Changes to an antibody Fv directed at a DUF427 protein

The target was a DUF427 domain-containing protein from Pseudomonadota.

Target sequence: MTHTAIWHGKVIAASDRTLEVGGYVYFPRESVQMELLTASARTADDLKCPHGVRFYDLADGGAVSKRAAWSYEAPQPAMKPVDHWIGFWEDVEIK

Starting Fv, numbered sequentially along each chain: VH: QVQLVESGPGRVKPSQTLSLTCTVSGDSISDSYYDWNWIRQPAGKELEWIGRITPDGVTSYNPSLKSRVTISVDRSKNEFSLTLNSVTAADTAVYFCGRNHPFIPEEYWGQGTLVTVSS VL: AIQMTQSPSTLSASVGDRVTITCRASQDIGLLLAWYQQKPGKAPKLLIYDASNLYSGVPTRFSGSGSGTEFTLTISSLQPDDFASYYCQQYFRGYTFGRGTKVEIK

Backbone model:
């Protein structure tokens, strides 16, 4: 599938190899401007995810969107197809 | 513990607007990233997902209902609401509100409220 | 939208019976299928998520299997509390429920 992720008017990911799973679009990690992502502090709820979810903050200049991206970094079989891929939500537009 | 309670009129006339409110206790809508859902079930029929809203007000609706549905959140009252326009007898159902965690297998449902659409 | 075809629509069984309910998706949904139990006048309760994972507090006599387009809920030894309606639900794209299976006392 082909998608573009746009954050505050900036293209932060673009790929023709995206997957839509569970109502979210996942981008291969190599297609993402990972320098804009910083791992968020883990919460107790994050540790309950069966797929080892890791959240990321988006930051560029003075703009910050906390926990606006995630990755399944120890997925069980249901989420193995998007293992270490990046999903976006919040103020990130997927088109 | 988290509790969700549906409230609103039990009867709505055809062509009017159905409005329901879900009151949330034991959790704060504004302090979480849960999905807040409306689901309905006509008597003897399957469950139908109506839509969801995030705490930031981002909505997603069932395509079959999208033209008539609005879901909104009132953070100050810790409530979220359903509006369904132009109702018919086909909209008679038990309506449930729910909280879904998008990343944890964890769900909470209200006990449901019957809404009858009749003259 | 993804259609969920559930069978049988009604099943008569006795306490101690092994019960099998099937659900077929109109397209490949991977493992993104849940099973719910519902009693009259009550909200549904989650039993199984991701096709085969037991939800917290659910008795081990419940099990789920399948992938892709065909899925099965099994109750290994039916108990009095298990007479209820059962629904599958896909969450691969949108949310769609099966029409349900009513498990009745024989």
């Amino acid at each position: 599938m082909t998608h573009t992720a746009i954050w505050h008017g900036k293209v932060i990911a673009a790929s023709d190899r995206t997957l839509e799973v569970g109502g979210y679009v996942y981008f291969p990690r190599e297609s993402v401007q990972m320098e804009l992502l910083t791992a968020s502090a883990r919460t107790a709820d994050d540790l309950k995810c069966p797929h080892g979810v890791r959240f990321y903050d988006l930051a560029d200049g003075g703009a910050v969107s906390k926990r606006a991206a995630w990755s399944y970094e120890a997925p069980q079989p249901a989420m193995k197809p998007v293992d270490h891929w990046i999903g976006f939500w919040e103020d990130v537009e997927i088109k | 513990q988290v509790q969700l309670v549906e409230s609103g009129p039990g009867r709505v006339k055809p062509s009017q607007t159905l409005s329901l409110t879900c009151t949330v206790s034991g959790d704060s809508i504004s302090d979480s990233y849960y999905d807040w859902n409306w689901i309905r079930q006509p008597a003897g029929k399957e469950l139908e997902w109506i839509g969801r809203i995030t705490p930031d007000g981002v909505t997603s609706y069932n395509p079959s209902l999208k033209s008539r549905v609005t879901i909104s959140v009132d953070r100050s009252k810790n409530e979220f609401s359903l509006t369904l326009n132009s109702v018919t007898a086909a909209d008679t159902a038990v309506y449930f509100c729910g909280r879904n965690h998008p990343f944890i297998p964890e769900e909470y449902w209200g006990q449901g409220t019957l809404v009858t659409v009749s003259s | 939208a993804i259609q969920m075809t559930q069978s049988p629509s009604t099943l008569s069984a006795s306490v101690g019976d092994r019960v099998t309910i099937t659900c077929r998706a109109s397209q490949d949904i991977g493992l993104l299928l849940a099973w719910y139990q519902q009693k009259p006048g009550k909200a549904p309760k989650l039993l199984i998520y991701d096709a085969s994972n037991l939800y917290s507090g659910v008795p081990t006599r419940f099990s789920g299997s399948g992938s892709g387009t065909e899925f099965t809920l099994t109750i290994s030894s039916l108990q009095p509390d298990d007479f209820a309606s059962y629904y599958c639900q896909q969450y691969f794209r949108g949310y769609t429920f099966g029409r349900g299976t009513k498990v009745e006392i024989k």

All complex structures were computed, and effects on binding were judged from those models rather than measured.

1. The first step was light L32I/R93K. Light Leu32, in CDR-L1, only grazed target Val21, Gly22, Ala78 and Met79, while light Arg93, in CDR-L3, formed a salt bridge with target Glu20. The variant scored above the starting design and became the parent sequence. Light Ile32 packed against target Val21 and Ala78, whereas light Lys93 found no steady partner. The beta-branched isoleucine probably fitted this nonpolar patch well enough to outweigh the lost bridge.

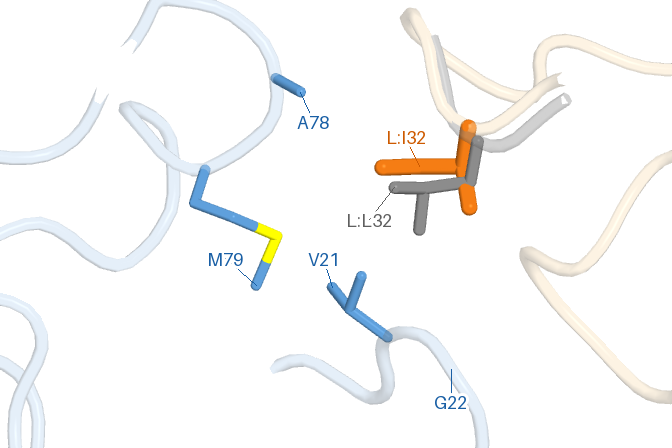
Light L32I beside target Val21, Gly22, Ala78 and Met79, with the old side chain gray, the new one orange and target residues blue. Only one of the repeated predictions is pictured each time, with dashes for its possible hydrogen bonds; the text goes by what most predictions agree on, which may be fewer bonds.

2. Light Y91H/F92L altered CDR-L3. Light Tyr91 brushed target Gly22, and light Phe92 packed on target Val21 while making a backbone hydrogen bond to Gly22. The pair was predicted to be neutral and was not kept. Light Leu92 preserved both interactions, and light His91 added its own backbone bond to target Gly22. Main-chain bonding may explain why these side chains could be exchanged.

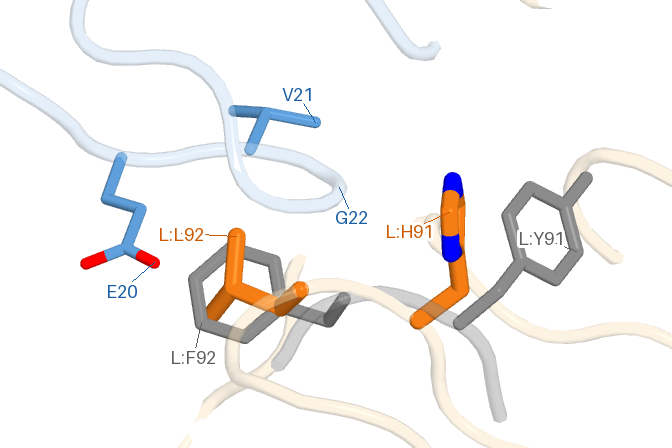
Light Y91H/F92L near target Glu20, Val21 and Gly22.

3. Heavy F103Y/I104E changed CDR-H3, where heavy Phe103 lay against target Val53, Phe55, Trp70, Tyr72 and Trp89, and heavy Ile104 against target Asp45 and Lys48. This variant scored far below the parent sequence. No reliable binding pose emerged. Burying a hydroxyl in the hydrophobic cluster, or placing a carboxylate near target Asp45, could each have been costly.

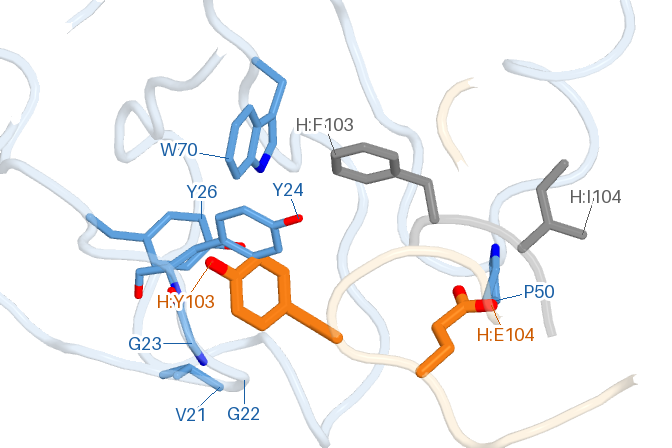
Heavy F103Y/I104E laid onto the earlier design's pose, with target Tyr24, Pro50 and Trp70 among the residues drawn.

4. Heavy P102L/P105Y replaced two prolines in the same loop. Heavy Pro102 rested on target Trp89, and heavy Pro105 on target Pro50. The changes were predicted to be strongly deleterious. Heavy Leu102 nevertheless reached target Tyr24, Phe55, Trp70 and Trp89, and heavy Tyr105 kept the Pro50 contact and hydrogen-bonded to target His51. Heavy Phe103, however, lost target Trp70, suggesting that the bulkier neighbors had disturbed its seating.

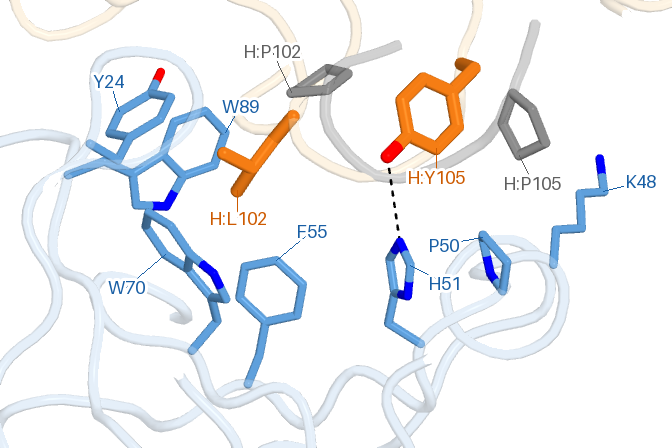
Heavy P102L/P105Y among target Tyr24, Pro50, His51, Phe55, Trp70 and Trp89.

5. Heavy P55D was combined with light Y91A. Heavy Pro55, in CDR-H2, packed on target Trp89, and light Tyr91 lay at the edge of target Gly22. The result scored level with the parent sequence, which was retained. Heavy Asp55 made no lasting contact, and light Ala91 still only skimmed the glycine. Neither original ring appeared to contribute much.

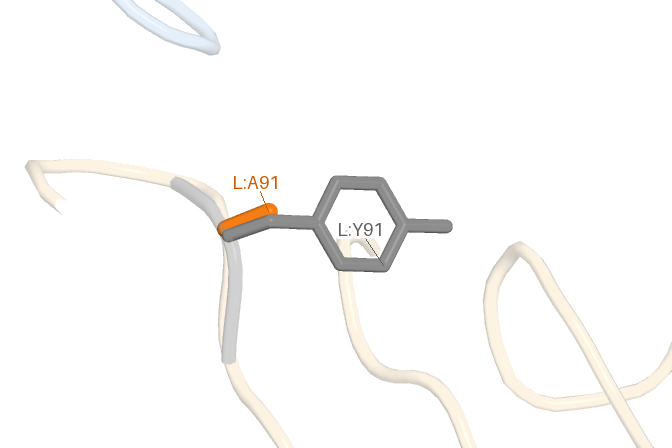
Light Y91A, with no target residue close enough to be drawn.

6. Heavy S32R/T54R substituted two small polar residues, in CDR-H1 and CDR-H2 respectively, neither of which touched the target consistently. The pair was predicted to be beneficial and was carried forward. Heavy Arg32 formed a salt bridge with target Glu90, and heavy Arg54 packed on target Tyr24. The longer side chains presumably bridged gaps that serine and threonine could not, although their separate contributions were unresolved.

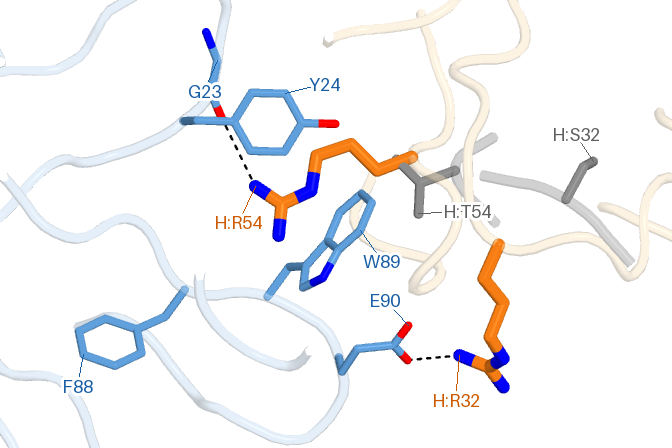
Heavy S32R/T54R with target Gly23, Tyr24, Phe88, Trp89 and Glu90.

7. The next step joined heavy F103K to light L31N. Heavy Phe103 occupied the target's aromatic cluster, and light Leu31 covered target Pro77 and Ala78 in a short helix. The variant fell far below the parent sequence and could not be placed on the target with confidence. Both changes made a hydrophobic contact polar, and burying a lysine charge was probably especially unfavorable.

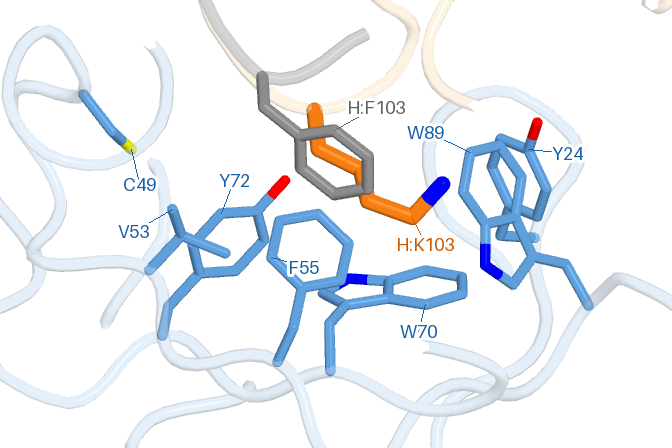
Heavy F103K with target Val53, Phe55, Trp70, Tyr72 and Trp89 among its surroundings.

8. Light L31V/I32L exchanged aliphatic residues in CDR-L1. Light Leu31 contacted target Pro77 and Ala78, and light Ile32 contacted target Val21 and Ala78. The predicted effect was deleterious. Light Val31 kept its partners, but light Leu32 and Phe92 both lost their packing on target Val21, and the light chain's hydrogen bonds to target His51 and Gln76 disappeared. Together with step 1, this suggested that isoleucine suited light position 32 better than leucine.

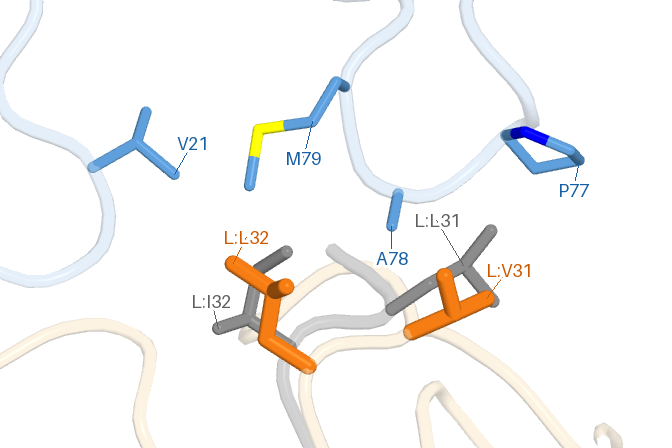
Light L31V/I32L beside target Val21, Pro77, Ala78 and Met79.

9. Heavy R32G/D35P altered CDR-H1, where heavy Arg32 paired with target Glu90 and heavy Asp35 hydrogen-bonded to target Tyr24. The variant scored well below the parent sequence. Neither new residue held a contact, and heavy Phe103 lost target Val53. A new salt bridge from heavy Glu106 to target Lys48 did not compensate. Besides removing two polar interactions, glycine and proline may have reshaped the loop.

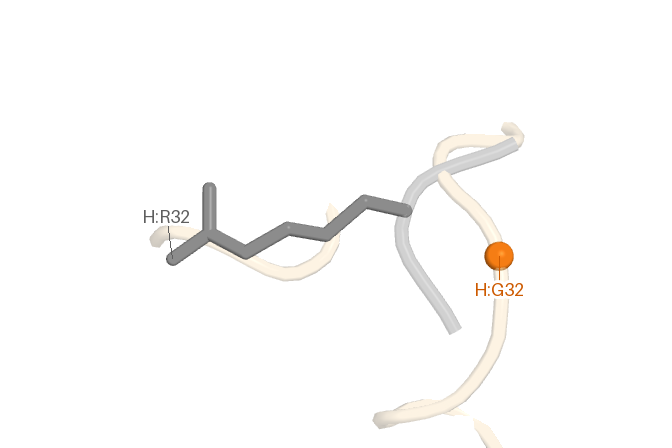
Heavy R32G, with the old binder laid onto the new pose and no target residue near enough to draw.

10. Heavy Y33L/D35G changed the same loop. Heavy Tyr33 lightly touched target Arg67 and Trp89, and heavy Asp35 bonded to target Tyr24. These changes were predicted to be severely deleterious, and no dependable pose was found. So large a loss from such modest contacts hinted that one or both residues also supported the shape of the binding site.

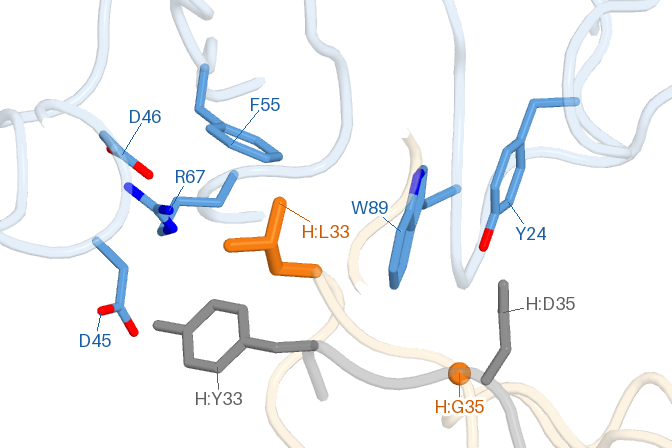
Heavy Y33L/D35G with target Tyr24, Phe55, Arg67 and Trp89 among the residues shown.

11. Heavy R32G/I104T replaced the arginine paired with target Glu90 and the isoleucine lying against target Asp45 and Lys48. It scored far below the parent sequence. Heavy Gly32 merely grazed target Trp89, heavy Thr104 had no stable contact, and heavy Phe103 parted from target Phe55, Trp70 and Trp89. The isoleucine may have braced its neighbor, but the glycine could equally have been responsible.

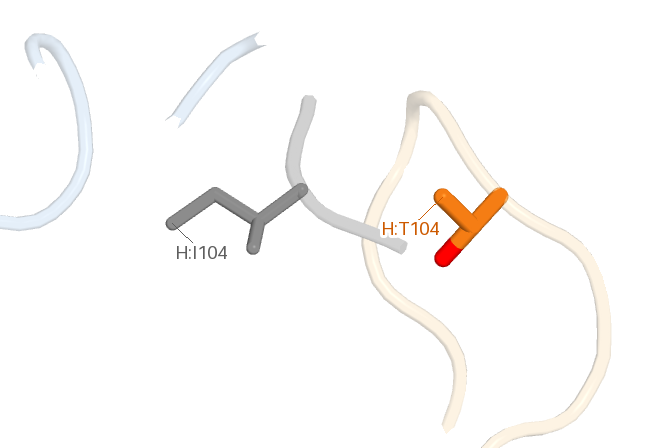
Heavy I104T, with the old binder laid onto the new pose and no target residue within drawing range.

12. In light L31Y/F92M, the original leucine lay on target Pro77 and Ala78, and the phenylalanine on target Val21 with a backbone bond to Gly22. The prediction was neutral, so the parent sequence stood. Light Tyr31 covered the same helix residues, while light Met92 gave up the packing but kept the bond. As in step 2, the backbone at light position 92 seemed more important than its ring.

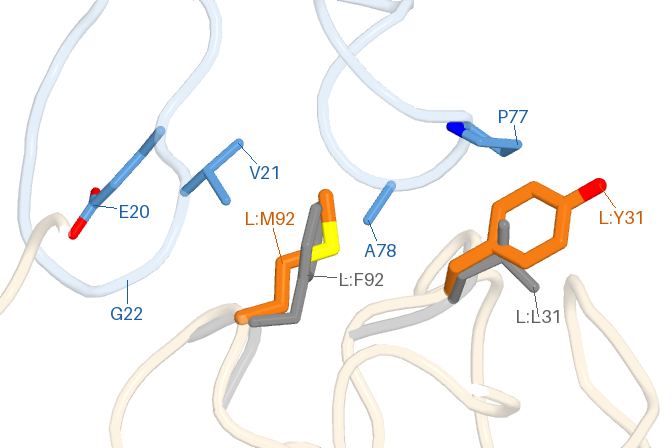
Light L31Y/F92M near target Glu20, Val21, Gly22, Pro77 and Ala78.

13. Heavy P102Y was paired with light L31P. Heavy Pro102 by then packed on target Tyr24, and light Leu31 on target Pro77 and Ala78. A strongly deleterious effect was predicted. Both replacements kept those partners, and heavy Tyr102 added target Trp89. However, light Ile32 and Phe92 lost target Val21, and light Asp50 lost its bond to target His51. The proline may have distorted CDR-L1, or the large tyrosine may have shifted the Fv.

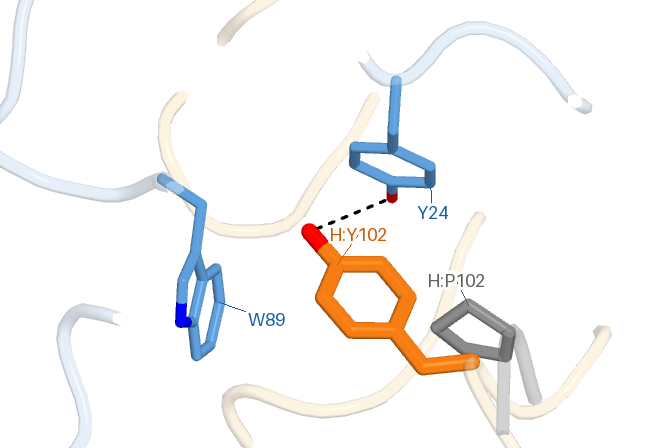
Heavy P102Y with target Tyr24 and Trp89.

14. This step combined heavy R54M with light D50Y. Heavy Arg54 lay on target Tyr24, while light Asp50, in CDR-L2, hydrogen-bonded to target His51 and packed on Ala78. The variant scored far below the parent sequence. Heavy Met54 and light Tyr50 preserved all these interactions, and the tyrosine also packed on target His51. The contacts therefore did not explain the loss.

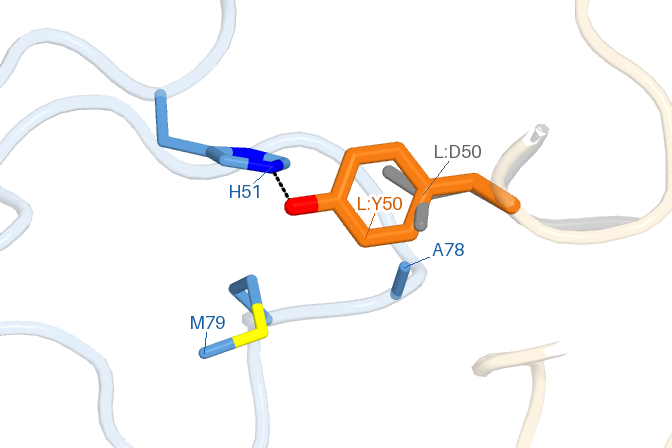
Light D50Y beside target His51, Ala78 and Met79.

15. Heavy R54W and light I32Y were introduced together, at sites that touched target Tyr24 and the target Val21 and Ala78 patch, respectively. The combination was predicted to be highly deleterious. It yielded no convincing pose, perhaps because at least one site lacked room for a rigid aromatic ring.

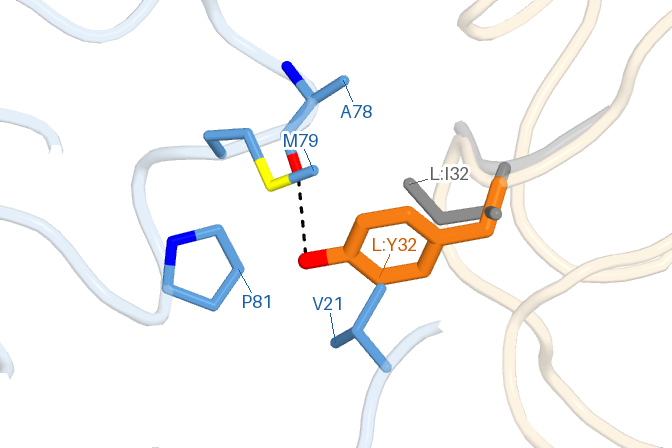
Light I32Y with target Val21, Ala78, Met79 and Pro81.

16. Heavy P102V accompanied light G30L. Heavy Pro102 contacted target Tyr24, whereas light Gly30, in CDR-L1, had no regular partner. The variant scored above the parent sequence and replaced it. Heavy Val102 stayed on target Tyr24, and light Leu30 reached target Pro81. Heavy Tyr33 also gained target Phe55, and heavy Arg32 bonded to the backbone of target Lys66. The added nonpolar contact plausibly helped, and valine, being close to proline in size, may have fitted better than leucine or tyrosine.

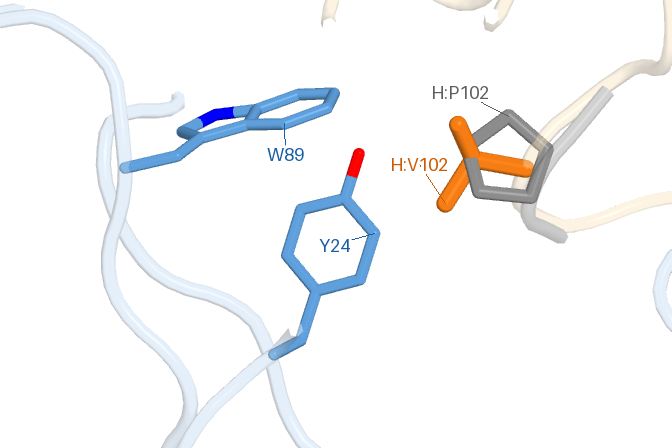
Heavy P102V with target Tyr24 and Trp89.

17. Heavy R32M/R54K exchanged two arginines. Heavy Arg32 bonded to the backbone of target Lys66 and Arg67 and paired with Glu90, while heavy Arg54 bonded to the backbone of target Gly23 and packed on Tyr24. The changes were predicted to be neutral and were not adopted. Heavy Met32 packed on target Trp89 and Glu90, and heavy Lys54 remained on Tyr24, although heavy Asp35 and Asp56 lost their hydrogen bonds to the target. Packing by long, flexible side chains apparently made up for the missing polar interactions.

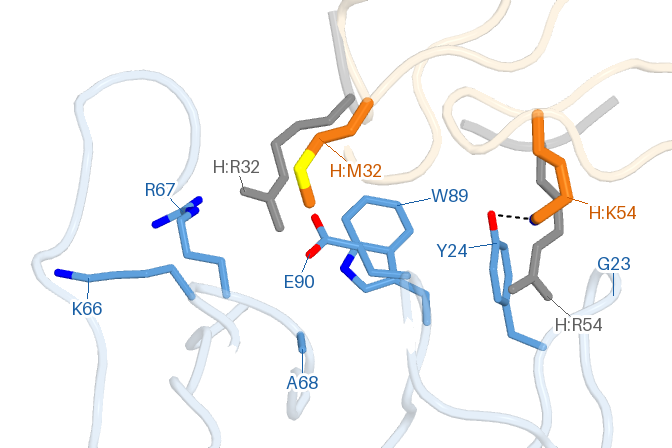
Heavy R32M/R54K among target Gly23, Tyr24, Lys66, Arg67, Trp89 and Glu90.

The best design came from step 16 and carried heavy S32R/T54R/P102V and light G30L/L32I/R93K. It scored far above the starting design, and its interface was predicted with confidence.

Final sequence: VH: QVQLVESGPGRVKPSQTLSLTCTVSGDSISDRYYDWNWIRQPAGKELEWIGRIRPDGVTSYNPSLKSRVTISVDRSKNEFSLTLNSVTAADTAVYFCGRNHVFIPEEYWGQGTLVTVSS VL: AIQMTQSPSTLSASVGDRVTITCRASQDILLILAWYQQKPGKAPKLLIYDASNLYSGVPTRFSGSGSGTEFTLTISSLQPDDFASYYCQQYFKGYTFGRGTKVEIK

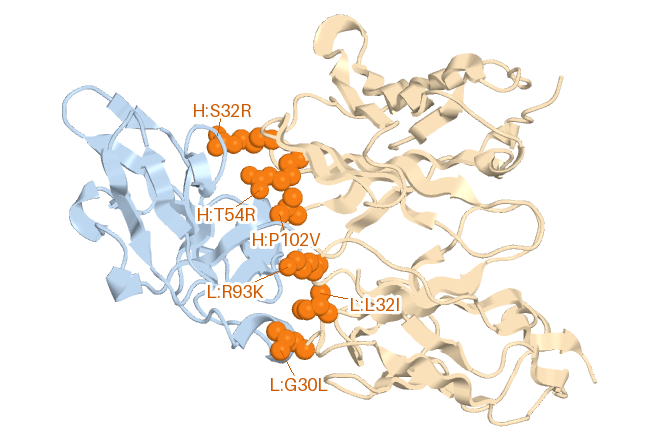
The final complex, with the target pale blue, the binder pale orange and the side chains that differ from the start as orange spheres.

Because every step made two changes, the preferences at single positions remained inferences. The predictions favored an interface centered on heavy Phe103, seated among target Cys49, Val53, Phe55, Trp70, Tyr72 and Trp89. Around it, they favored a compact residue at heavy 102 against target Tyr24, isoleucine at heavy 104 against target Asp45 and Lys48, and proline at heavy 105 against target Pro50. Long, flexible side chains suited the rim: arginine or methionine at heavy 32 near target Glu90, and arginine or lysine at heavy 54 on target Tyr24. Heavy Tyr33 and Asp35 were best left in place.

On the light chain, the models favored nonpolar cover for target Val21, Pro77, Ala78 and Pro81, supplied by leucine at 30, leucine or tyrosine at 31 and isoleucine at 32. Light 91 and 92 tolerated several side chains, with the backbone bond from light 92 to target Gly22 persisting throughout those exchanges.

The predictions disfavored variants with added polarity at heavy 103 or 104, bulk at heavy 102 or 105, glycine or proline in place of CDR-H1 contact residues, proline or asparagine at light 31, or new aromatic rings at heavy 54, light 32 or light 50. Extra contacts were not enough when the existing hydrophobic packing was disturbed.